# Design review: a nanobody against an OmpH family protein

The target is an OmpH family outer membrane protein from Phaeodactylibacter sp., possibly a single domain of it: MKKGLLILFLGGLFLPWNCKQDNRQPPGREEVFAIRDSLRNELLLRIGRAQQEINRQAEAMKNRAFDADQATARRLNQKARTVETAYEKLERQAQILVADSLMGDWSILEQETELLINEVSRELKTPF

The starting binder is a 112-residue nanobody (VHH): EVQLVESGGGLVQAGGSLRLSCVASGITFGLGLMAWYRQPPGNERDWVATIYYDVTDYADSVKGRFTVSRDNAKNTLYLQMNSLEPEDTATYYCWDFRNKIWGQGTLVTVSS

The site is helical, with a nonpolar patch of target L44, L45, I47, G48, A94 and V98 alongside polar residues such as N41, Q52 and N55 and the acidic E59, E88 and E91. The starting binder covers the patch with Y52, Y53 and V55 of its CDR2 loop and L33 of CDR1, while R98 and K100 of CDR3 form salt bridges.

Numbering runs sequentially along each chain and follows no antibody scheme. All structures and binding effects here are model predictions, so experiments might show something different. Each variant is built on and compared with the best design so far, called the reference.

## 1. D57G and R98E

Per the model, D57G with R98E probably impairs recognition of the target severely. In the reference, binder R98 lies against target Y87 and forms a salt bridge with E88, while binder D57 in CDR2 only grazes target R49. The variant has no reliable pose. Repulsion between the new glutamate and target E88 is a plausible cause, though glycine may also loosen CDR2. Neither replacement is kept.

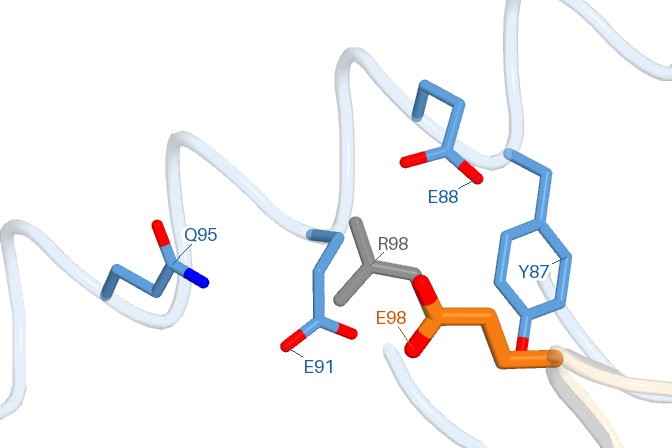
R98E overlaid on the reference pose, with the old side chain gray, the new one orange, and target Y87, E88, E91 and Q95 blue. Only one of the repeated predictions is pictured each time, with dashes for its possible hydrogen bonds; the text counts only contacts that most of the models share.

## 2. T50L and F97N

Put simply, T50L and F97N are predicted to make this binder stick more tightly. In CDR2, T50 hardly reaches target Q52, whereas the longer leucine rests against target L45 and R49. In CDR3, N97 preserves the phenylalanine's contact with target Q52 and its backbone hydrogen bond to N55, and the amide adds a hydrogen bond to N55.

Elsewhere, binder D57 gains packing on target L45, and binder Y52 loses its packing on target E91. Better nonpolar coverage, the added hydrogen bond or both could explain the gain. The pair is carried forward.

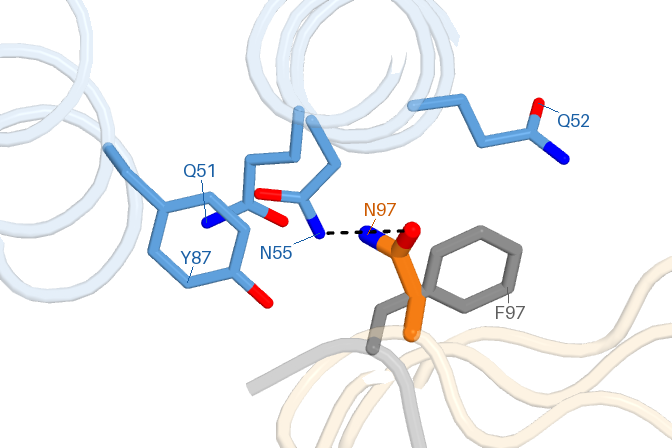
F97N beside target Q51, Q52, N55 and Y87.

## 3. F29I and K100Y

If you make F29I and K100Y, predicted binding goes down sharply. Binder position 29, in CDR1, has no steady target contact before or after. Binder K100 touches target N55 and pairs with E84, although it sits near the like charge of K62. Tyrosine trades these charge interactions for packing along target N55, R56 and E59. The trade may be unfavorable in this setting, or F29I may disturb its own loop. The reference stands.

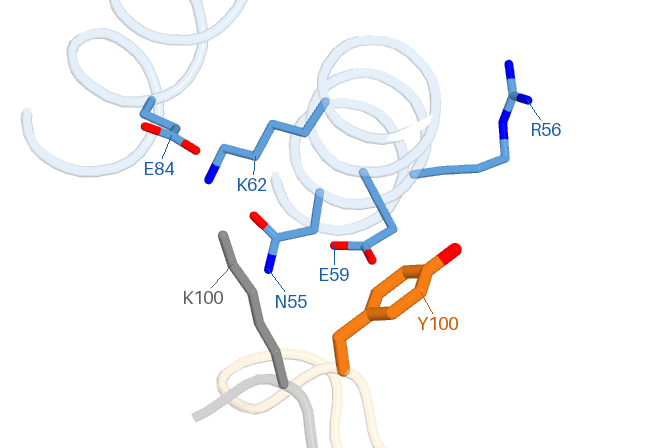
K100Y among target N55, R56, E59, K62 and E84.

## 4. D54Y and K100Y

Computationally, the binder carrying D54Y and K100Y compares very unfavorably with the reference. Neither residue at CDR2 position 54 engages the target steadily here. Binder Y100 lies against target N55 and E59, again giving up the salt bridge to E84. K100Y is common to this variant and the previous one, which suggests a cost on this reference without isolating it. Both replacements are dropped.

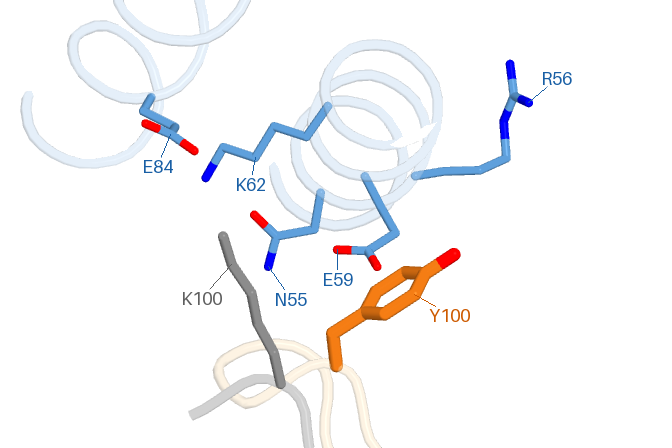
K100Y with target N55, R56, E59, K62 and E84 nearby.

## 5. D57F and K100L

For D57F with K100L, predicted affinity is far down. In the current reference, binder D57 contacts target L45 and forms a salt bridge with R49. These nonpolar replacements remove the charges behind both that bridge and the one from binder K100 to target E84. This may explain why the model cannot place the variant with confidence. The reference is unchanged.

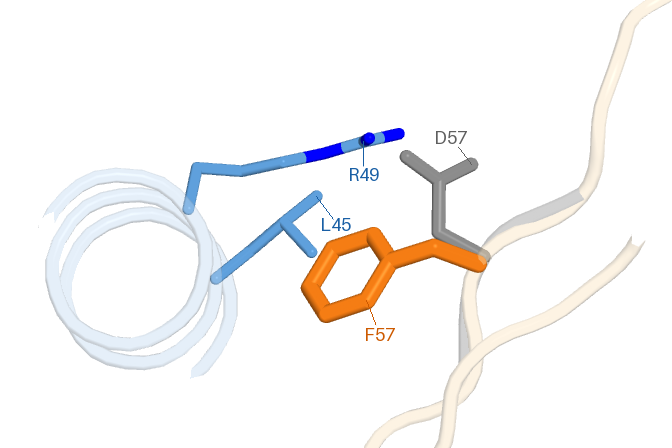
D57F superimposed on the reference pose, near target L45 and R49.

## 6. L50T and V55T

Should L50T and V55T be made, recognition of the target is expected to deteriorate. Restoring threonine at binder position 50 removes the packing on target L45 and R49. Binder V55 lies against target N41, L44 and L45; the similarly sized threonine adds a hydrogen bond to N41 but loses L44. The polar gain apparently fails to repay the combined loss of packing, and neither replacement is kept.

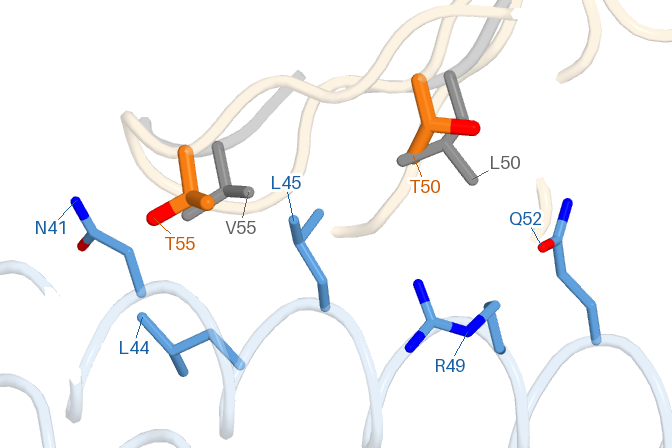
V55T and L50T against target N41, L44, L45, R49 and Q52.

## 7. A35R and V55T

Per the model, A35R with V55T probably weakens recognition greatly. Binder A35, in CDR1, only brushes target Q52, and there may be no room there for a long, charged arginine. V55T again puts a hydroxyl where valine meets target L44 and L45. With no dependable pose, these explanations remain tentative. The variant is set aside.

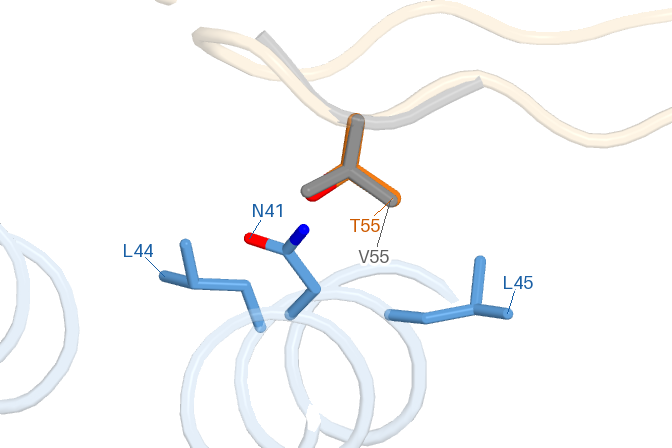
V55T overlaid on the reference pose, beside target N41, L44 and L45.

## 8. L33V and D54Y

Put simply, L33V and D54Y make the modelled binder hold the target more tightly. In CDR1, the shorter V33 keeps contact with target G48 but loses Q52. Where binder D54 has no steady contact, Y54 hydrogen-bonds to target R40 and N41 and rests on L44. Binder N97 also gains packing on target N55.

A ring tipped with a hydroxyl suits this boundary between nonpolar and polar surface. However, the same tyrosine finds no steady contact in variant 4, so its usefulness seems to depend on the surrounding sequence. Both replacements enter the reference.

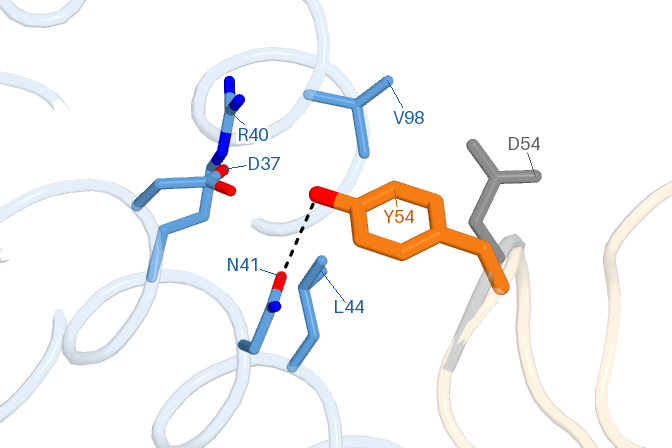
D54Y beside target D37, R40, N41, L44 and V98.

## 9. L50T and Y54G

If you make L50T and Y54G, predicted binding stays about where it is. Binder L50 touches the target only lightly in this reference, as does its replacement, while G54 loses all the tyrosine's contacts.

The pose shifts: binder Y52 moves from target L44 and I47 to L45 and R49, binder F29 meets target E91, and binder Y37 loses its hydrogen bond to target Q52. The new packing may offset the losses, so Y54 does not appear indispensable. The reference is retained.

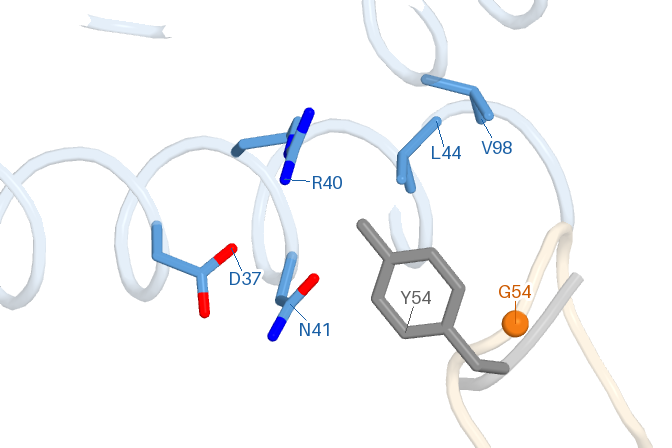
Y54G near target D37, R40, N41, L44 and V98.

## 10. F29I, L31S and K100Y

Computationally, the binder carrying F29I, L31S and K100Y compares favorably with the reference. CDR1 positions 29 and 31 have no steady target contact in either design. Binder K100 bridges to target E59 and E84 near the like-charged K62, whereas Y100 lies along target N55, R56 and E59. Binder V33 gains target Q52, and binder W47 and L50 settle against target R49, though binder Y37 loses its hydrogen bond to target Q52.

F29I and K100Y fare badly in variant 3, which lacks L31S, L33V and D54Y. Some of those differences presumably let the binder seat better, but the contacts do not show which. All three replacements are carried forward.

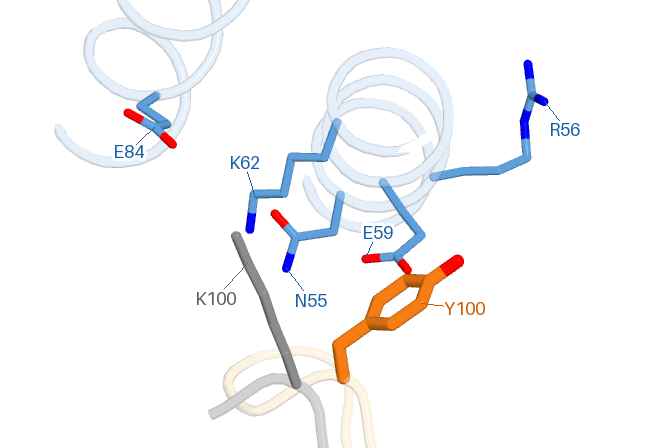
K100Y alongside target N55, R56, E59, K62 and E84.

## 11. Y52R, Y53F and Y54F

For Y52R, Y53F and Y54F together, computed affinity falls steeply. Binder Y52 covers target L44, I47, G48 and A94 and hydrogen-bonds to Q51 and E91, so arginine would bring charge onto a largely nonpolar surface. The phenylalanines lack the hydroxyls available to link binder Y53 to target E91 and binder Y54 to target R40 and N41. No trustworthy pose emerges to separate these possible costs, and the tyrosines stay.

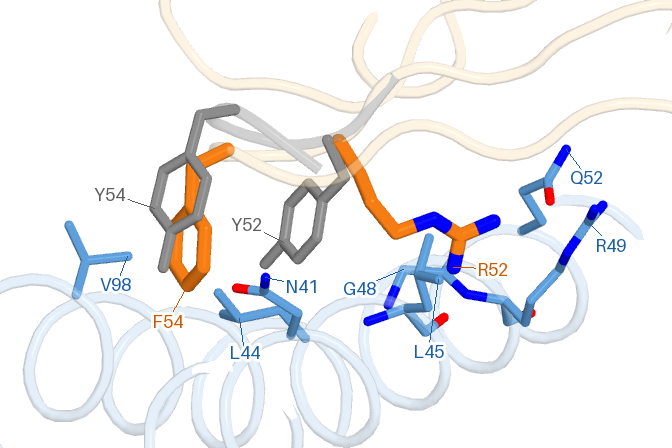
Y52R and Y54F overlaid on the reference pose, with target N41, L44, G48, Q52 and V98.

## 12. V33I, V55Y and Y100F

Should V33I, V55Y and Y100F be made, recognition is predicted to deteriorate badly. Binder V33 fits against target G48 and Q52, and binder V55 against target N41, L44 and L45. Larger side chains may crowd these spots, particularly the tyrosine, while Y100F removes only a hydroxyl. The variant's placement is too uncertain to confirm this, and nothing is carried forward.

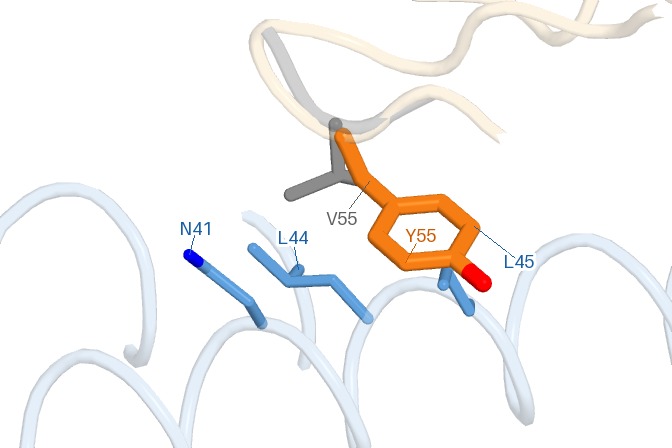
V55Y superimposed on the reference pose, against target N41, L44 and L45.

## 13. Y54P, T56V and D57W

Per the model, Y54P, T56V and D57W probably impair recognition by a wide margin. Binder T56 only skims target L45, so its CDR2 neighbors have more to lose. Proline cannot reproduce the tyrosine's hydrogen bonds to target R40 and N41 and may distort the loop, and tryptophan cannot form a salt bridge with target R49. The variant has no convincing pose and is discarded.

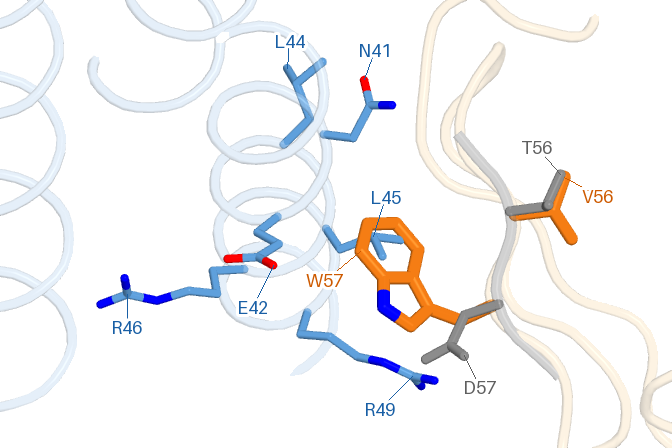
D57W and T56V overlaid on the reference pose, near target E42, L45, R46 and R49.

## 14. L50M, Y53N and Y100K

Put simply, L50M, Y53N and Y100K are expected to make this binder stick far less tightly. Binder Y53 hydrogen-bonds to target E91 and spans E91, A94 and V98, a surface asparagine is probably too small to cover. The other replacements alter the leucine resting on target R49 and remove the ring along target N55, R56 and E59. The new contacts cannot be reliably modelled, and the reference holds.

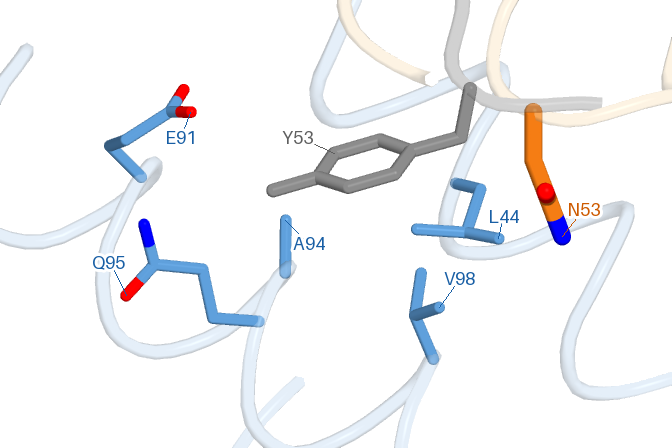
Y53N beside target L44, E91, A94, Q95 and V98.

## 15. Y53I and Y54F

If you make Y53I and Y54F, predicted binding goes down. Binder I53 keeps target V98 but loses A94 and E91, including the hydrogen bond. Binder F54 still rests on target L44 and V98, without bonding to R40 or N41. The salt bridge from binder R98 to target E88 also disappears. Nonpolar contact alone seems a poor substitute for this pair of tyrosines, and both are retained.

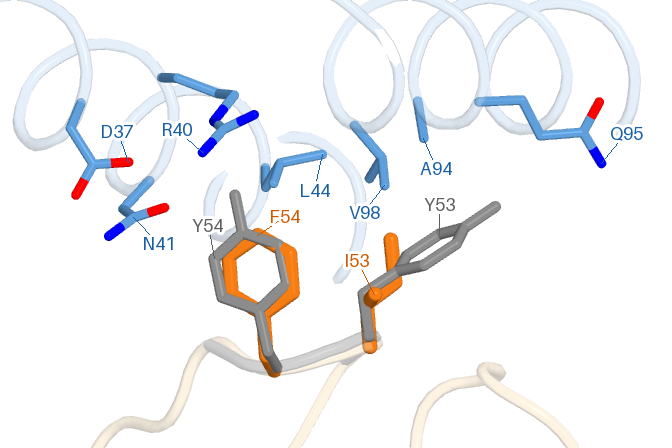
Y54F and Y53I with target R40, N41, L44, A94 and V98.

## 16. Y54F and D57W

Computationally, the binder carrying Y54F and D57W compares very poorly with the reference. It adopts a different pose, in which F54 has no steady target contact. Where binder D57 engages target L45 and R49, W57 lies against target P27, V32 and I35 and hydrogen-bonds to E31. The move suggests that the pair undermines the original fit, and neither replacement is adopted.

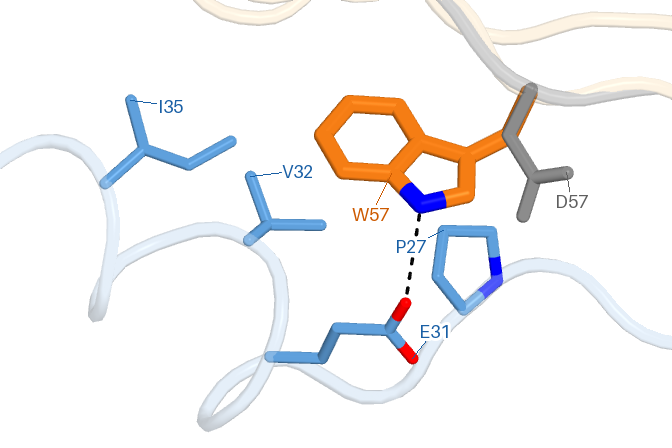
D57W near target P27, E31, V32 and I35, with the old binder laid onto the new pose.

## The final design and what the target favors

The best design is variant 10, predicted to bind far better than the start and modelled with a confident interface. It carries F29I, L31S, L33V, T50L, D54Y, F97N and K100Y.

Final sequence: EVQLVESGGGLVQAGGSLRLSCVASGITIGSGVMAWYRQPPGNERDWVALIYYYVTDYADSVKGRFTVSRDNAKNTLYLQMNSLEPEDTATYYCWDNRNYIWGQGTLVTVSS

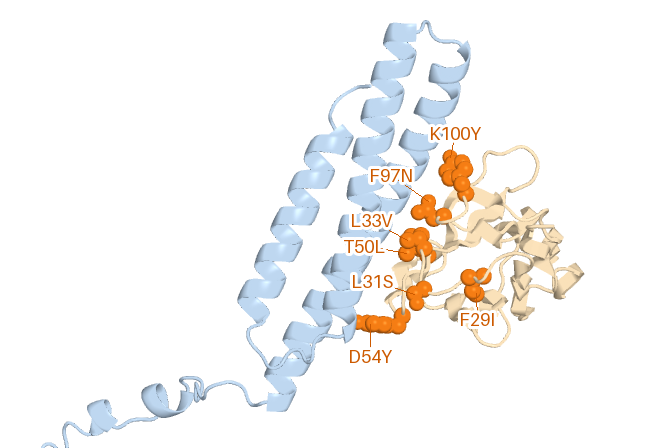
The whole final complex, with the target pale blue, the binder pale orange and side chains that differ from the start as orange spheres.

The predictions favor a CDR2 that covers the nonpolar patch around target L44 and hydrogen-bonds to its rim. Tyrosines at binder positions 52, 53 and 54 do both, reaching target Q51, E91, R40 and N41, although a shifted pose can manage without Y54. Compact valines suit binder positions 33 and 55. Around target R49, the preferred arrangement is an acidic binder D57, with packing from L50 and framework W47.

In CDR3, the predictions favor an amide at position 97 for target Q51 and N55, and a positive R98 for target Y87 and E88. Binder Y100 is conditional, appearing in an improved design only alongside the revised CDR1 and Y54.

The modelled results argue against removing the charges of binder D57 or R98, replacing several CDR2 tyrosines together, making position 55 polar or bulky, or placing arginine at position 35. Every variant combines replacements, so these preferences describe combinations, and a replacement that fares poorly on one reference can merit another test on the next.